User: The target is a phospholipase/carboxylesterase/thioesterase domain-containing protein from Pseudomonadota.
Target sequence: MNFPKIVNGASLKPRSGQPPENIVLLLHGFGSSGSDMIALAPAWQEALPDTLFLAPHAPQRCGMMGAGYQWWGLSGFAPSALAAGAASAAPAVDAFIDRKLDQYGLTEADLALVGFSQGTMMALQIGLRRPRAVAAVVGYSGMLAGSAGLENGGLPKPPVLLIHGTADPVVPVAALHMSESQLKHLGVNVTTHLSYGVAHNVDPVGLRLGRDFVAERFARSSS
Starting binder sequence: MEKSFIEQLIDNLEKLKPEGNEEDKEKIEEVIEEAKKAEKDEDLYGLVGKLMKLYFVIKRRNQ

Folding the sequences together gives this model.
């Protein structure tokens, strides 16, 4: 395949010092990096001591953001452009997930996807299309990029938590409501949280809610 | 009275416009006009991408 291979990024090893029982994959926003995104992981480690946190750099450089990265260039302008972009970026992420699950002897039931902004679009694209349900998808400040192929009902549907600032000047908070409606129509168990007065950012309450959601879902999978 | 998706998108673009140069303002106006022509909410998905790109380009330039 001619898709770029994800080989660089940041990680945080399990606090327990033992082989990971779970993986949290952190997917950064447009023009950001895995190095920026991994900064969220220490706040989660106390509740997730057996979890490996992985924050890969997206495979494309973002020229306008200096050292930053992007999953796709956001250059398309048709109604389908977000869906096409997310779909184009998905194979590289899927391959990375496959390698990491294989490396640690884990399955999708041991994996949570956590995204911010463009990374939320990736987390939803990937999580809704894996052949086996991931434990959880947590999306910050993003939206569902497209629903093509999800209506057939053949794929398992992971639980989804969407968190969004009400004052977001980039992704309007209405996008959260649209995504929630679309996901419910598709039969997805979706929970939402509005971070009042928060812009395009992850606030402390939202960070804690995502942590607790993932921890609870990992606990259900081990039962 | 909650604003619709198209209203919120246009509001965000209008708030961004004064921060841009003349080329940015022209691009923002094009996206606003495209948003006004939208017949369905799905027509607006690609416009979020345009807003995201414009926002980050303008904010970085103004740092």
Every structure and ranking discussed here is computed, and no affinity has been measured. The first round makes the binder edit E42K/G46M/L47K/Y55F. What did those residues touch, and what happens?

Advisor: All four sit on the binder's helix 3. E42 grazes the target's P79, G46 grazes G76, F77, A78 and P79, and L47 grazes F77. Y55 lies firmly against P169 and V170. The edit ranks far worse than the starting design, which stays the template. The model finds no placement it trusts, so there are no new contacts to read. One possible cost is L47K, which puts a charge where a nonpolar side chain neighbored F77, but four changes came together and none can be singled out.

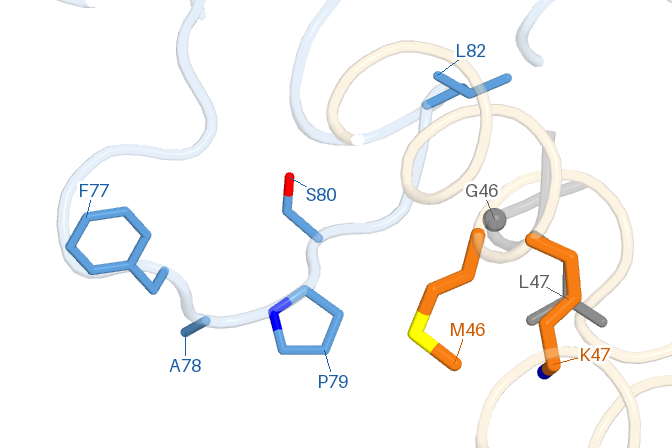
Binder edits G46M and L47K near the target's F77, A78, P79, S80 and L82, with old side chains in gray, new ones in orange and target residues in blue. Each close-up shows one of several predicted models, with close polar atoms joined by dashes; only those that persist from model to model count as bonds in the text.

User: Next is Y45K/L51I, also on helix 3. What is there to lose?

Advisor: Y45 packs against the target's M143 and M178 and hydrogen-bonds to Q182, while L51 rests on V170. Predicted binding is strongly reduced, and the template stands. Again no reliable pose emerges. Lysine at 45 swaps an aromatic ring for a charged chain beside two methionines, which is a plausible reason. L51I is a much milder change, though the round doesn't separate the two.

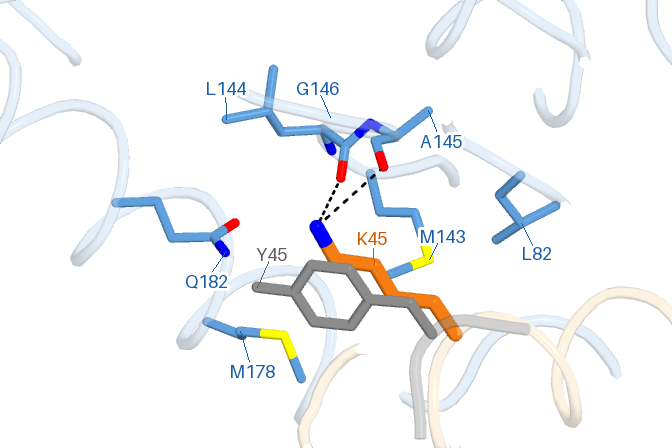
Binder edit Y45K beside the target's L82, M143, L144, A145, G146, M178 and Q182.

User: What about F5Y/Y45H, which pairs a helix 1 position with the same helix 3 tyrosine?

Advisor: F5 packs against the target's P172, A174 and M178, and Y45 has the contacts just described. This edit ranks better, so Y5 and H45 both enter the template. Y5 now covers A174, A175 and M178 but leaves P172. H45 keeps both methionines and gives up the hydrogen bond to Q182. The contacts don't explain the gain, since several are lost. They do suggest that the Q182 bond is dispensable.

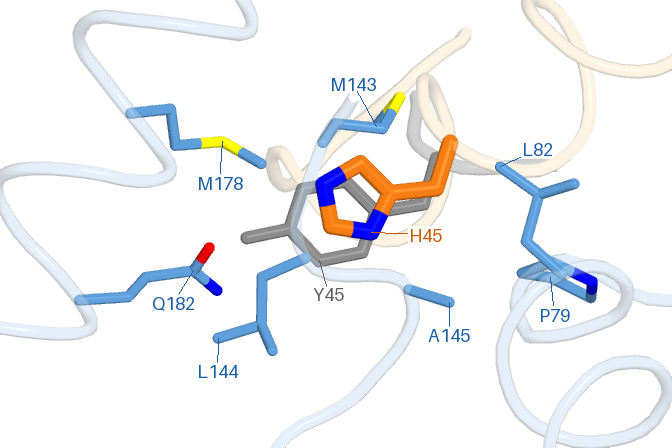
Binder edit Y45H beside the target's P79, L82, M143, L144, A145, M178 and Q182.

User: Now Y5F/G49Y/K53Q. Position 5 goes back to phenylalanine, and a glycine becomes a large aromatic.

Advisor: In the template, Y5 touches A174, A175 and M178. G49 only skims L74 and L82, and K53 lies along F30, M64 and L74. The edit ranks far worse and isn't kept. Yet F5 holds the same three residues, and Y49 packs on W72, L74, L82 and M121 with a hydrogen bond to Q118. Q53 keeps M64 and L74 but loses F30. Contacts this rich don't account for so large a drop.

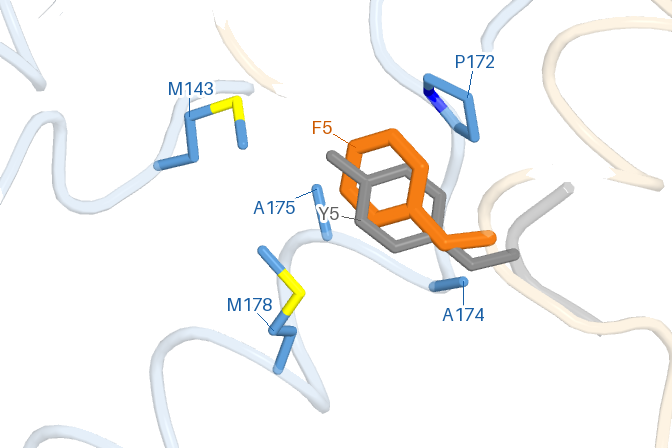
Binder edit Y5F beside the target's M143, P172, A174, A175 and M178.

User: Then M52K/Y55G/F56S, three neighbors on helix 3?

Advisor: M52 packs on the target's L74 and V170, Y55 on P169 and V170, and F56 on F30. The edit is predicted to impair binding severely, and the template is unchanged. No dependable pose results. The likely reason is that three large side chains facing nonpolar residues give way to a charge, a bare glycine and a small polar serine. Which loss matters most is unknown.

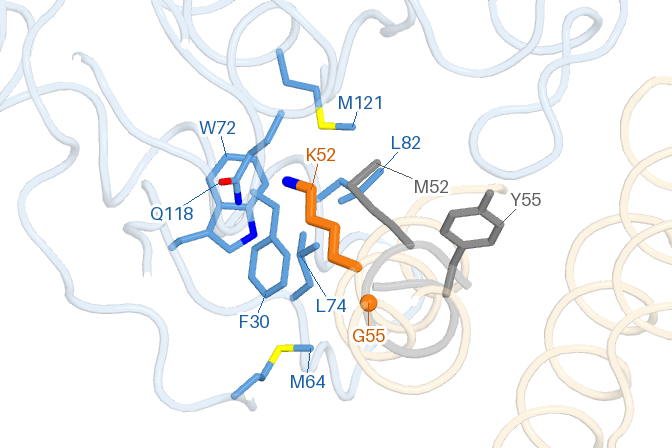
Binder edits M52K and Y55G, laid onto the earlier design's pose, near the target's F30, M64, W72, L74, L82, Q118 and M121.

User: H45V/G49F/K53V makes the same helix more nonpolar. How does that fare?

Advisor: Before the edit, H45 packs on M143 and M178, G49 skims L74 and L82, and K53 covers F30, M64 and L74. Against the template, the result is far worse, so nothing carries over. V45 holds M143 and gains A145 but drops M178. F49 reaches F30, W72, G73 and L74, and V53 meets F30, M64 and F77. Extra nonpolar contact evidently isn't enough by itself, and the contacts don't show what went wrong.

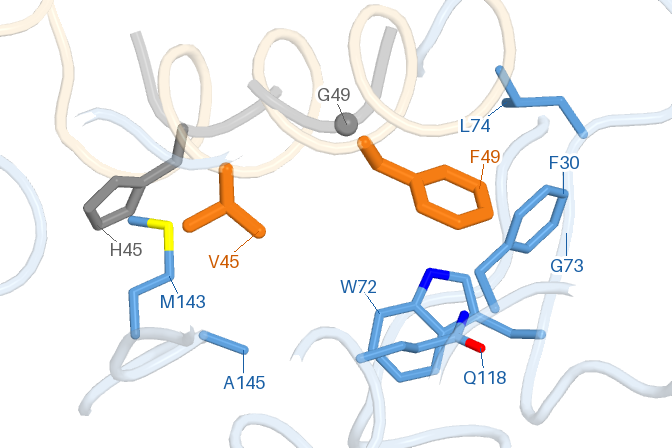
Binder edits H45V and G49F near the target's F30, W72, G73, L74, Q118, M143 and A145.

User: Suppose tyrosine is placed at 49 again, with a histidine at 56: G49Y/F56H.

Advisor: G49 still only skims L74 and L82, and F56 packs on F30. Predicted binding is greatly reduced, and the template stays put. Y49 now packs on L74 and L82 and hydrogen-bonds to the backbone of S75, while H56 stays on F30. The whole binder shifts, though, and N12 on helix 1 loses its hydrogen bond to the backbone of P169. That weakened hold is a possible reason.

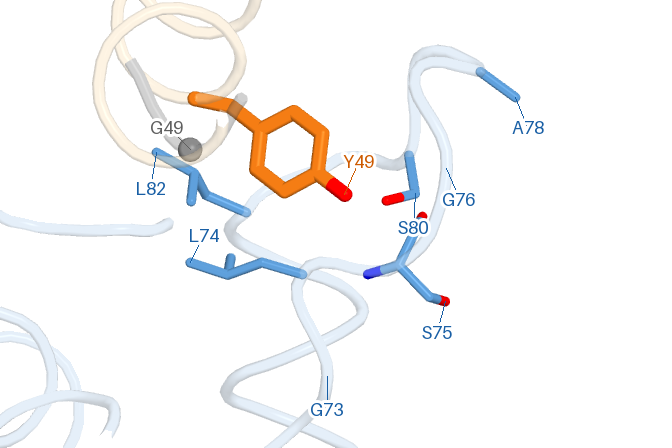
Binder edit G49Y near the target's G73, L74, S75, G76, A78, S80 and L82.

User: And H45L/F56H, which keeps G49 as it was?

Advisor: H45 sits on M143 and M178, and F56 on F30. The pair ranks worse, though not drastically so, and is set aside. L45 keeps M143 but lets go of M178. H56 holds F30 and adds G31, and M52 picks up M121. With gains and losses this small, the contacts don't settle the matter.

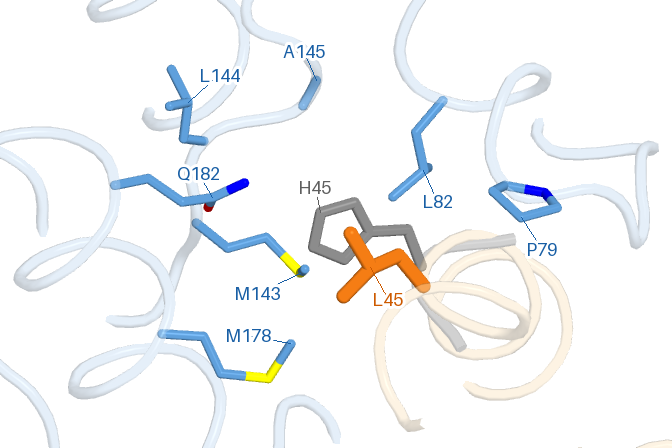
Binder edit H45L beside the target's P79, L82, M143, L144, A145, M178 and Q182.

User: Next comes Y5E/K50R/F56L/R61Y. What do the old residues do?

Advisor: Y5 packs on A174, A175 and M178, K50 skims L74 and G76, F56 packs on F30, and R61 packs on M65. The edit ranks far worse, and the template remains. E5 hydrogen-bonds to H177 and to the backbone of A174, and touches V173 and A174. R50 lies on F77, L56 moves from F30 to M65, and Y61 finds no steady partner. The pose shifts, and Q8 loses its hydrogen bonds to the backbone of V173 and A174. A charged E5 in a largely nonpolar patch may be part of the reason.

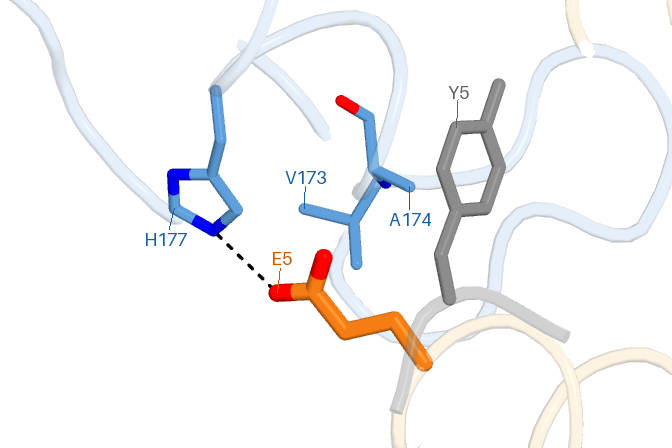
Binder edit Y5E near the target's V173, A174 and H177, with the old binder laid onto the new pose.

User: K27L/V31M/G49Y/K53Q brings in helix 2 and repeats two edits seen earlier. Does the company matter?

Advisor: K27 and V31 have no steady contact with the target. G49 skims L74 and L82, and K53 packs on F30, M64 and L74. This time the edit ranks better, and all four changes join the template. L27 brushes F77 and M31 packs on it. Y49 packs on W72, L74, L82, Q118 and M121, and hydrogen-bonds to Q118 and W72, including W72's backbone. Q53 keeps all of K53's contacts without the charge. Tyrosine's mix of aromatic ring and hydroxyl plausibly suits this pocket, but G49Y/K53Q did badly alongside Y5F, so the gain belongs to the set.

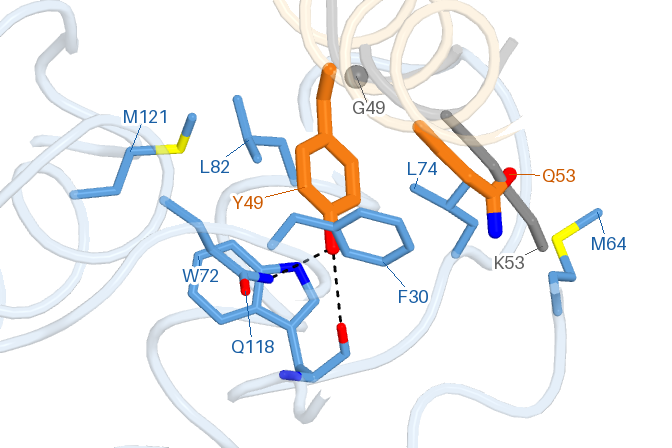
Binder edits G49Y and K53Q near the target's F30, M64, W72, L74, L82, Q118 and M121.

User: From that template, what does L9F/L27P/Q53R/R60E do?

Advisor: L9 grazes P172, L27 grazes F77, Q53 packs on F30, M64 and L74, and R60 packs on M65. Predicted binding is reduced by a wide margin, so the template holds. The binder takes up a different pose: F9 packs on P172, P27 touches nothing steadily, R53 lies on F77 and E60 grazes M64. Proline within a helix tends to disrupt it, so L27P is a reasonable suspect, though unproven here.

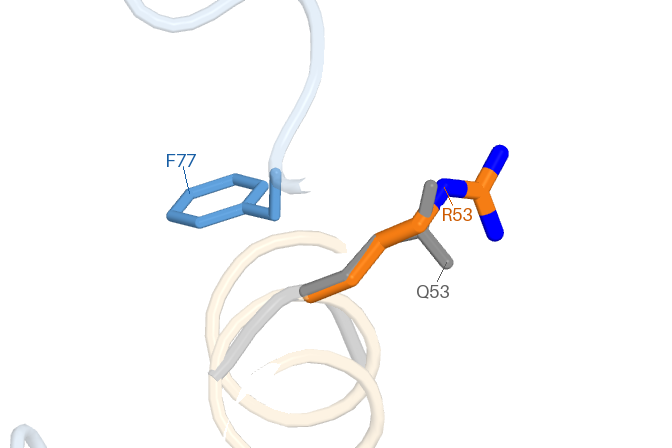
Binder edit Q53R near the target's F77, with the old binder laid onto the new pose.

User: What of N12L/K50I/F56H?

Advisor: N12, on helix 1, hydrogen-bonds to the backbone of D168 and P169 and packs on P169. K50 lies on F77, and F56 on F30 and G31. The edit ranks far worse and is dropped, with no credible pose to inspect. Leucine's side chain can't form N12's hydrogen bonds, which is a likely contributor, but K50I and F56H came along too.

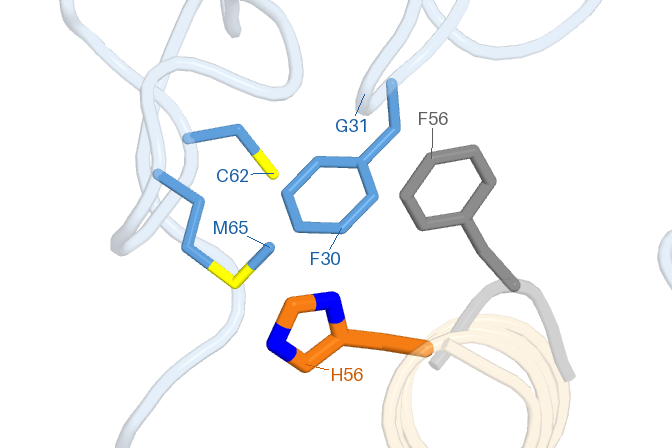
Binder edit F56H near the target's F30, G31, C62 and M65.

User: Y5F/H45L/F56H combines three changes that each appeared in an unsuccessful round. Does the newer template alter that?

Advisor: Here Y5 packs on P172, A174, A175 and M178, H45 on M143 and M178, and F56 on F30 and G31. Predicted binding is improved, and F5, L45 and H56 become part of the template. Each new side chain touches exactly the target residues its predecessor did, while D41, V57 and R60 each lose a contact. The contact list therefore doesn't explain the gain. It does show that an edit's value depends on what surrounds it.

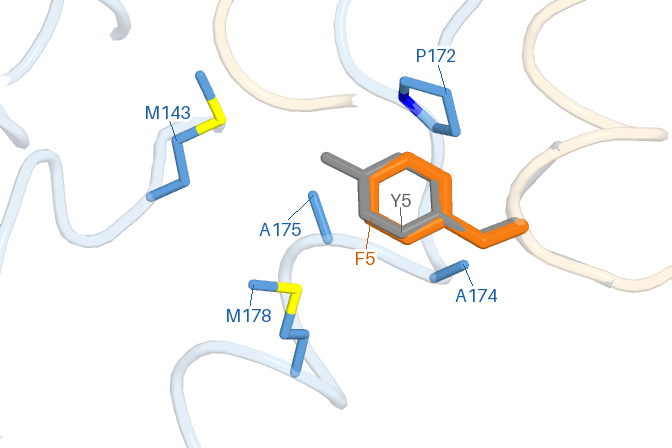
Binder edit Y5F beside the target's M143, P172, A174, A175 and M178.

User: N12Q/H56F lengthens one side chain and restores another. What follows?

Advisor: N12 still bonds to the backbone of D168 and P169, and H56 touches F30 and G31. The edit ranks worse than the template, which is retained. Q12 keeps the bond to D168 but loses the one to P169, packing on P169 and P172 instead. F56 holds F30 and trades G31 for H200. The missing hydrogen bond is a plausible cause, though H56F may share it.

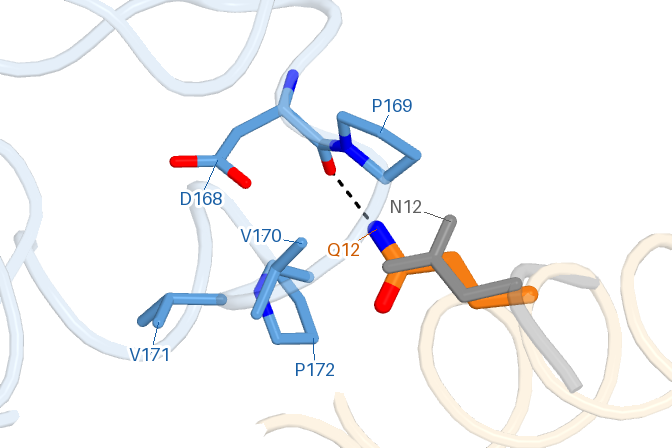
Binder edit N12Q near the target's D168, P169, V170, V171 and P172.

User: How about P18K/L45A?

Advisor: P18 has no steady target contact, while L45 packs on M143 and M178. Predicted binding is essentially unchanged, so the template keeps P18 and L45. K18 also touches nothing steadily, and A45 only grazes L82 and M143. D41 now packs on M178 and L9 on P172, which may make up for the smaller side chain.

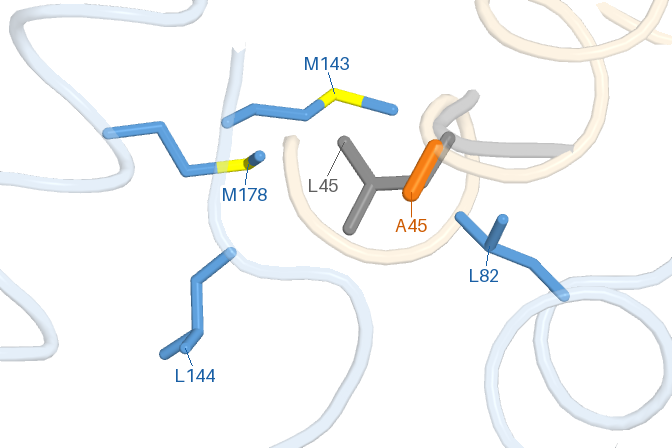
Binder edit L45A near the target's L82, M143, L144 and M178.

User: And Q8S/L27I/E34K/L45H, spread over all three helices?

Advisor: Q8 packs on P172 and hydrogen-bonds to the backbone of V173 and A174. L27 and E34 lie on F77, and L45 on M143 and M178. The edit is predicted to impair binding badly, and the template survives intact. S8 keeps P172 but neither hydrogen bond. I27 only grazes F77, K34 stays on it, and H45 covers L82, M143 and M178. Serine's shorter reach at position 8 is the likeliest weakness, but not an isolated one.

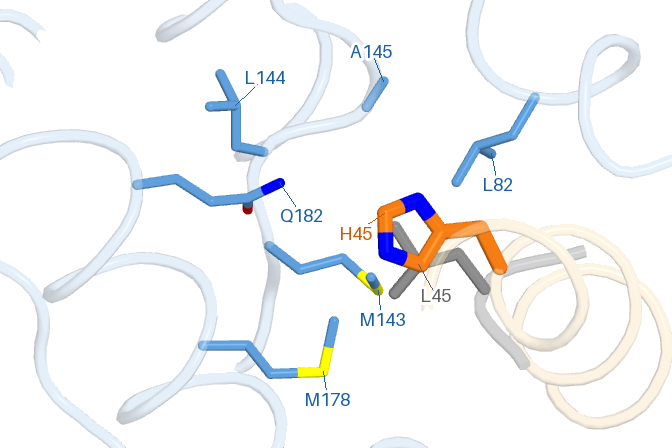
Binder edit L45H beside the target's L82, M143, L144, A145, M178 and Q182.

User: What does F5V/V48F do, shrinking one nonpolar side chain and enlarging another?

Advisor: F5 packs on P172, A174, A175 and M178, and V48 on M143, V171 and P172. The pair ranks far worse, leaving the template as it was. V5 reaches only A174 and M178, while F48 touches M143, P172 and M178. Q8 loses its bond to the backbone of V173, and N12 its bond to the backbone of D168. A poorer fit of these sizes probably disturbs helix 1, though the two edits can't be told apart.

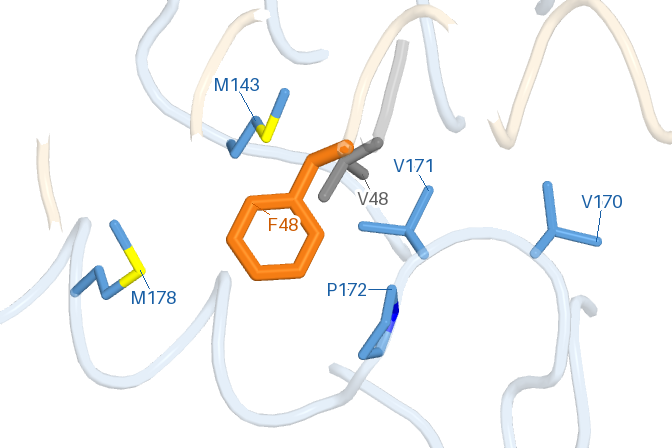
Binder edit V48F near the target's M143, V170, V171, P172 and M178.

User: Which design comes out on top overall?

Advisor: The template that gained F5, L45 and H56 does, and it ranks far better than the starting design. It differs from the start by K27L/V31M/Y45L/G49Y/K53Q/F56H, with position 5 back to its original phenylalanine.
Best design sequence: MEKSFIEQLIDNLEKLKPEGNEEDKELIEEMIEEAKKAEKDEDLLGLVYKLMQLYHVIKRRNQ

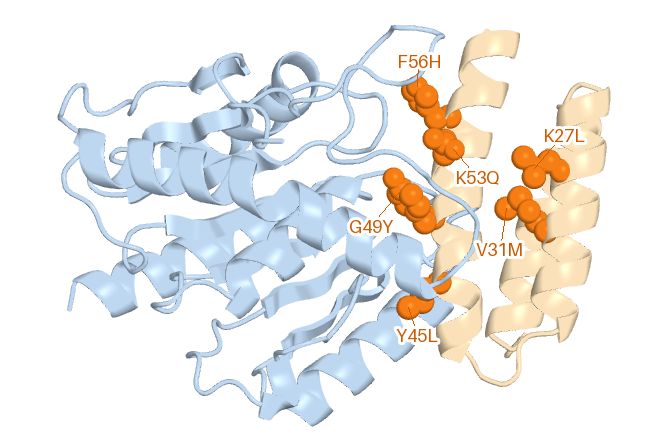
The whole complex, with the target in pale blue, the binder in pale orange and the side chains that differ from the start as orange spheres.

User: So what does this target want from a binder?

Advisor: The predictions favor a mostly nonpolar face pinned by a few hydrogen bonds. On helix 1, position 5 calls for an aromatic against P172, A174, A175 and M178; the rounds with glutamate or valine there did badly. Q8 and N12 are best left alone, since they bond to the backbone of V173, A174, D168 and P169, and every round that replaced either one ranked worse.

On helix 2, L27 and M31 offer nonpolar cover for F77, and proline is best avoided. On helix 3, position 45 accepts leucine or histidine beside M143 and M178, and alanine made no difference, but lysine and valine appeared only in failing rounds. Y49 can pack around W72, L74, L82 and M121 while bonding to Q118, though it succeeded only in the right company. Q53 fits with it, while V48, M52 and Y55 are safest kept, as changes there appeared only in losing rounds. Position 56 works as phenylalanine or histidine against F30.

Most rounds mixed several edits, so these are leanings rather than rules. More contacts didn't reliably mean a better ranking, and the same edit could fail on one template and belong to a winning set on another.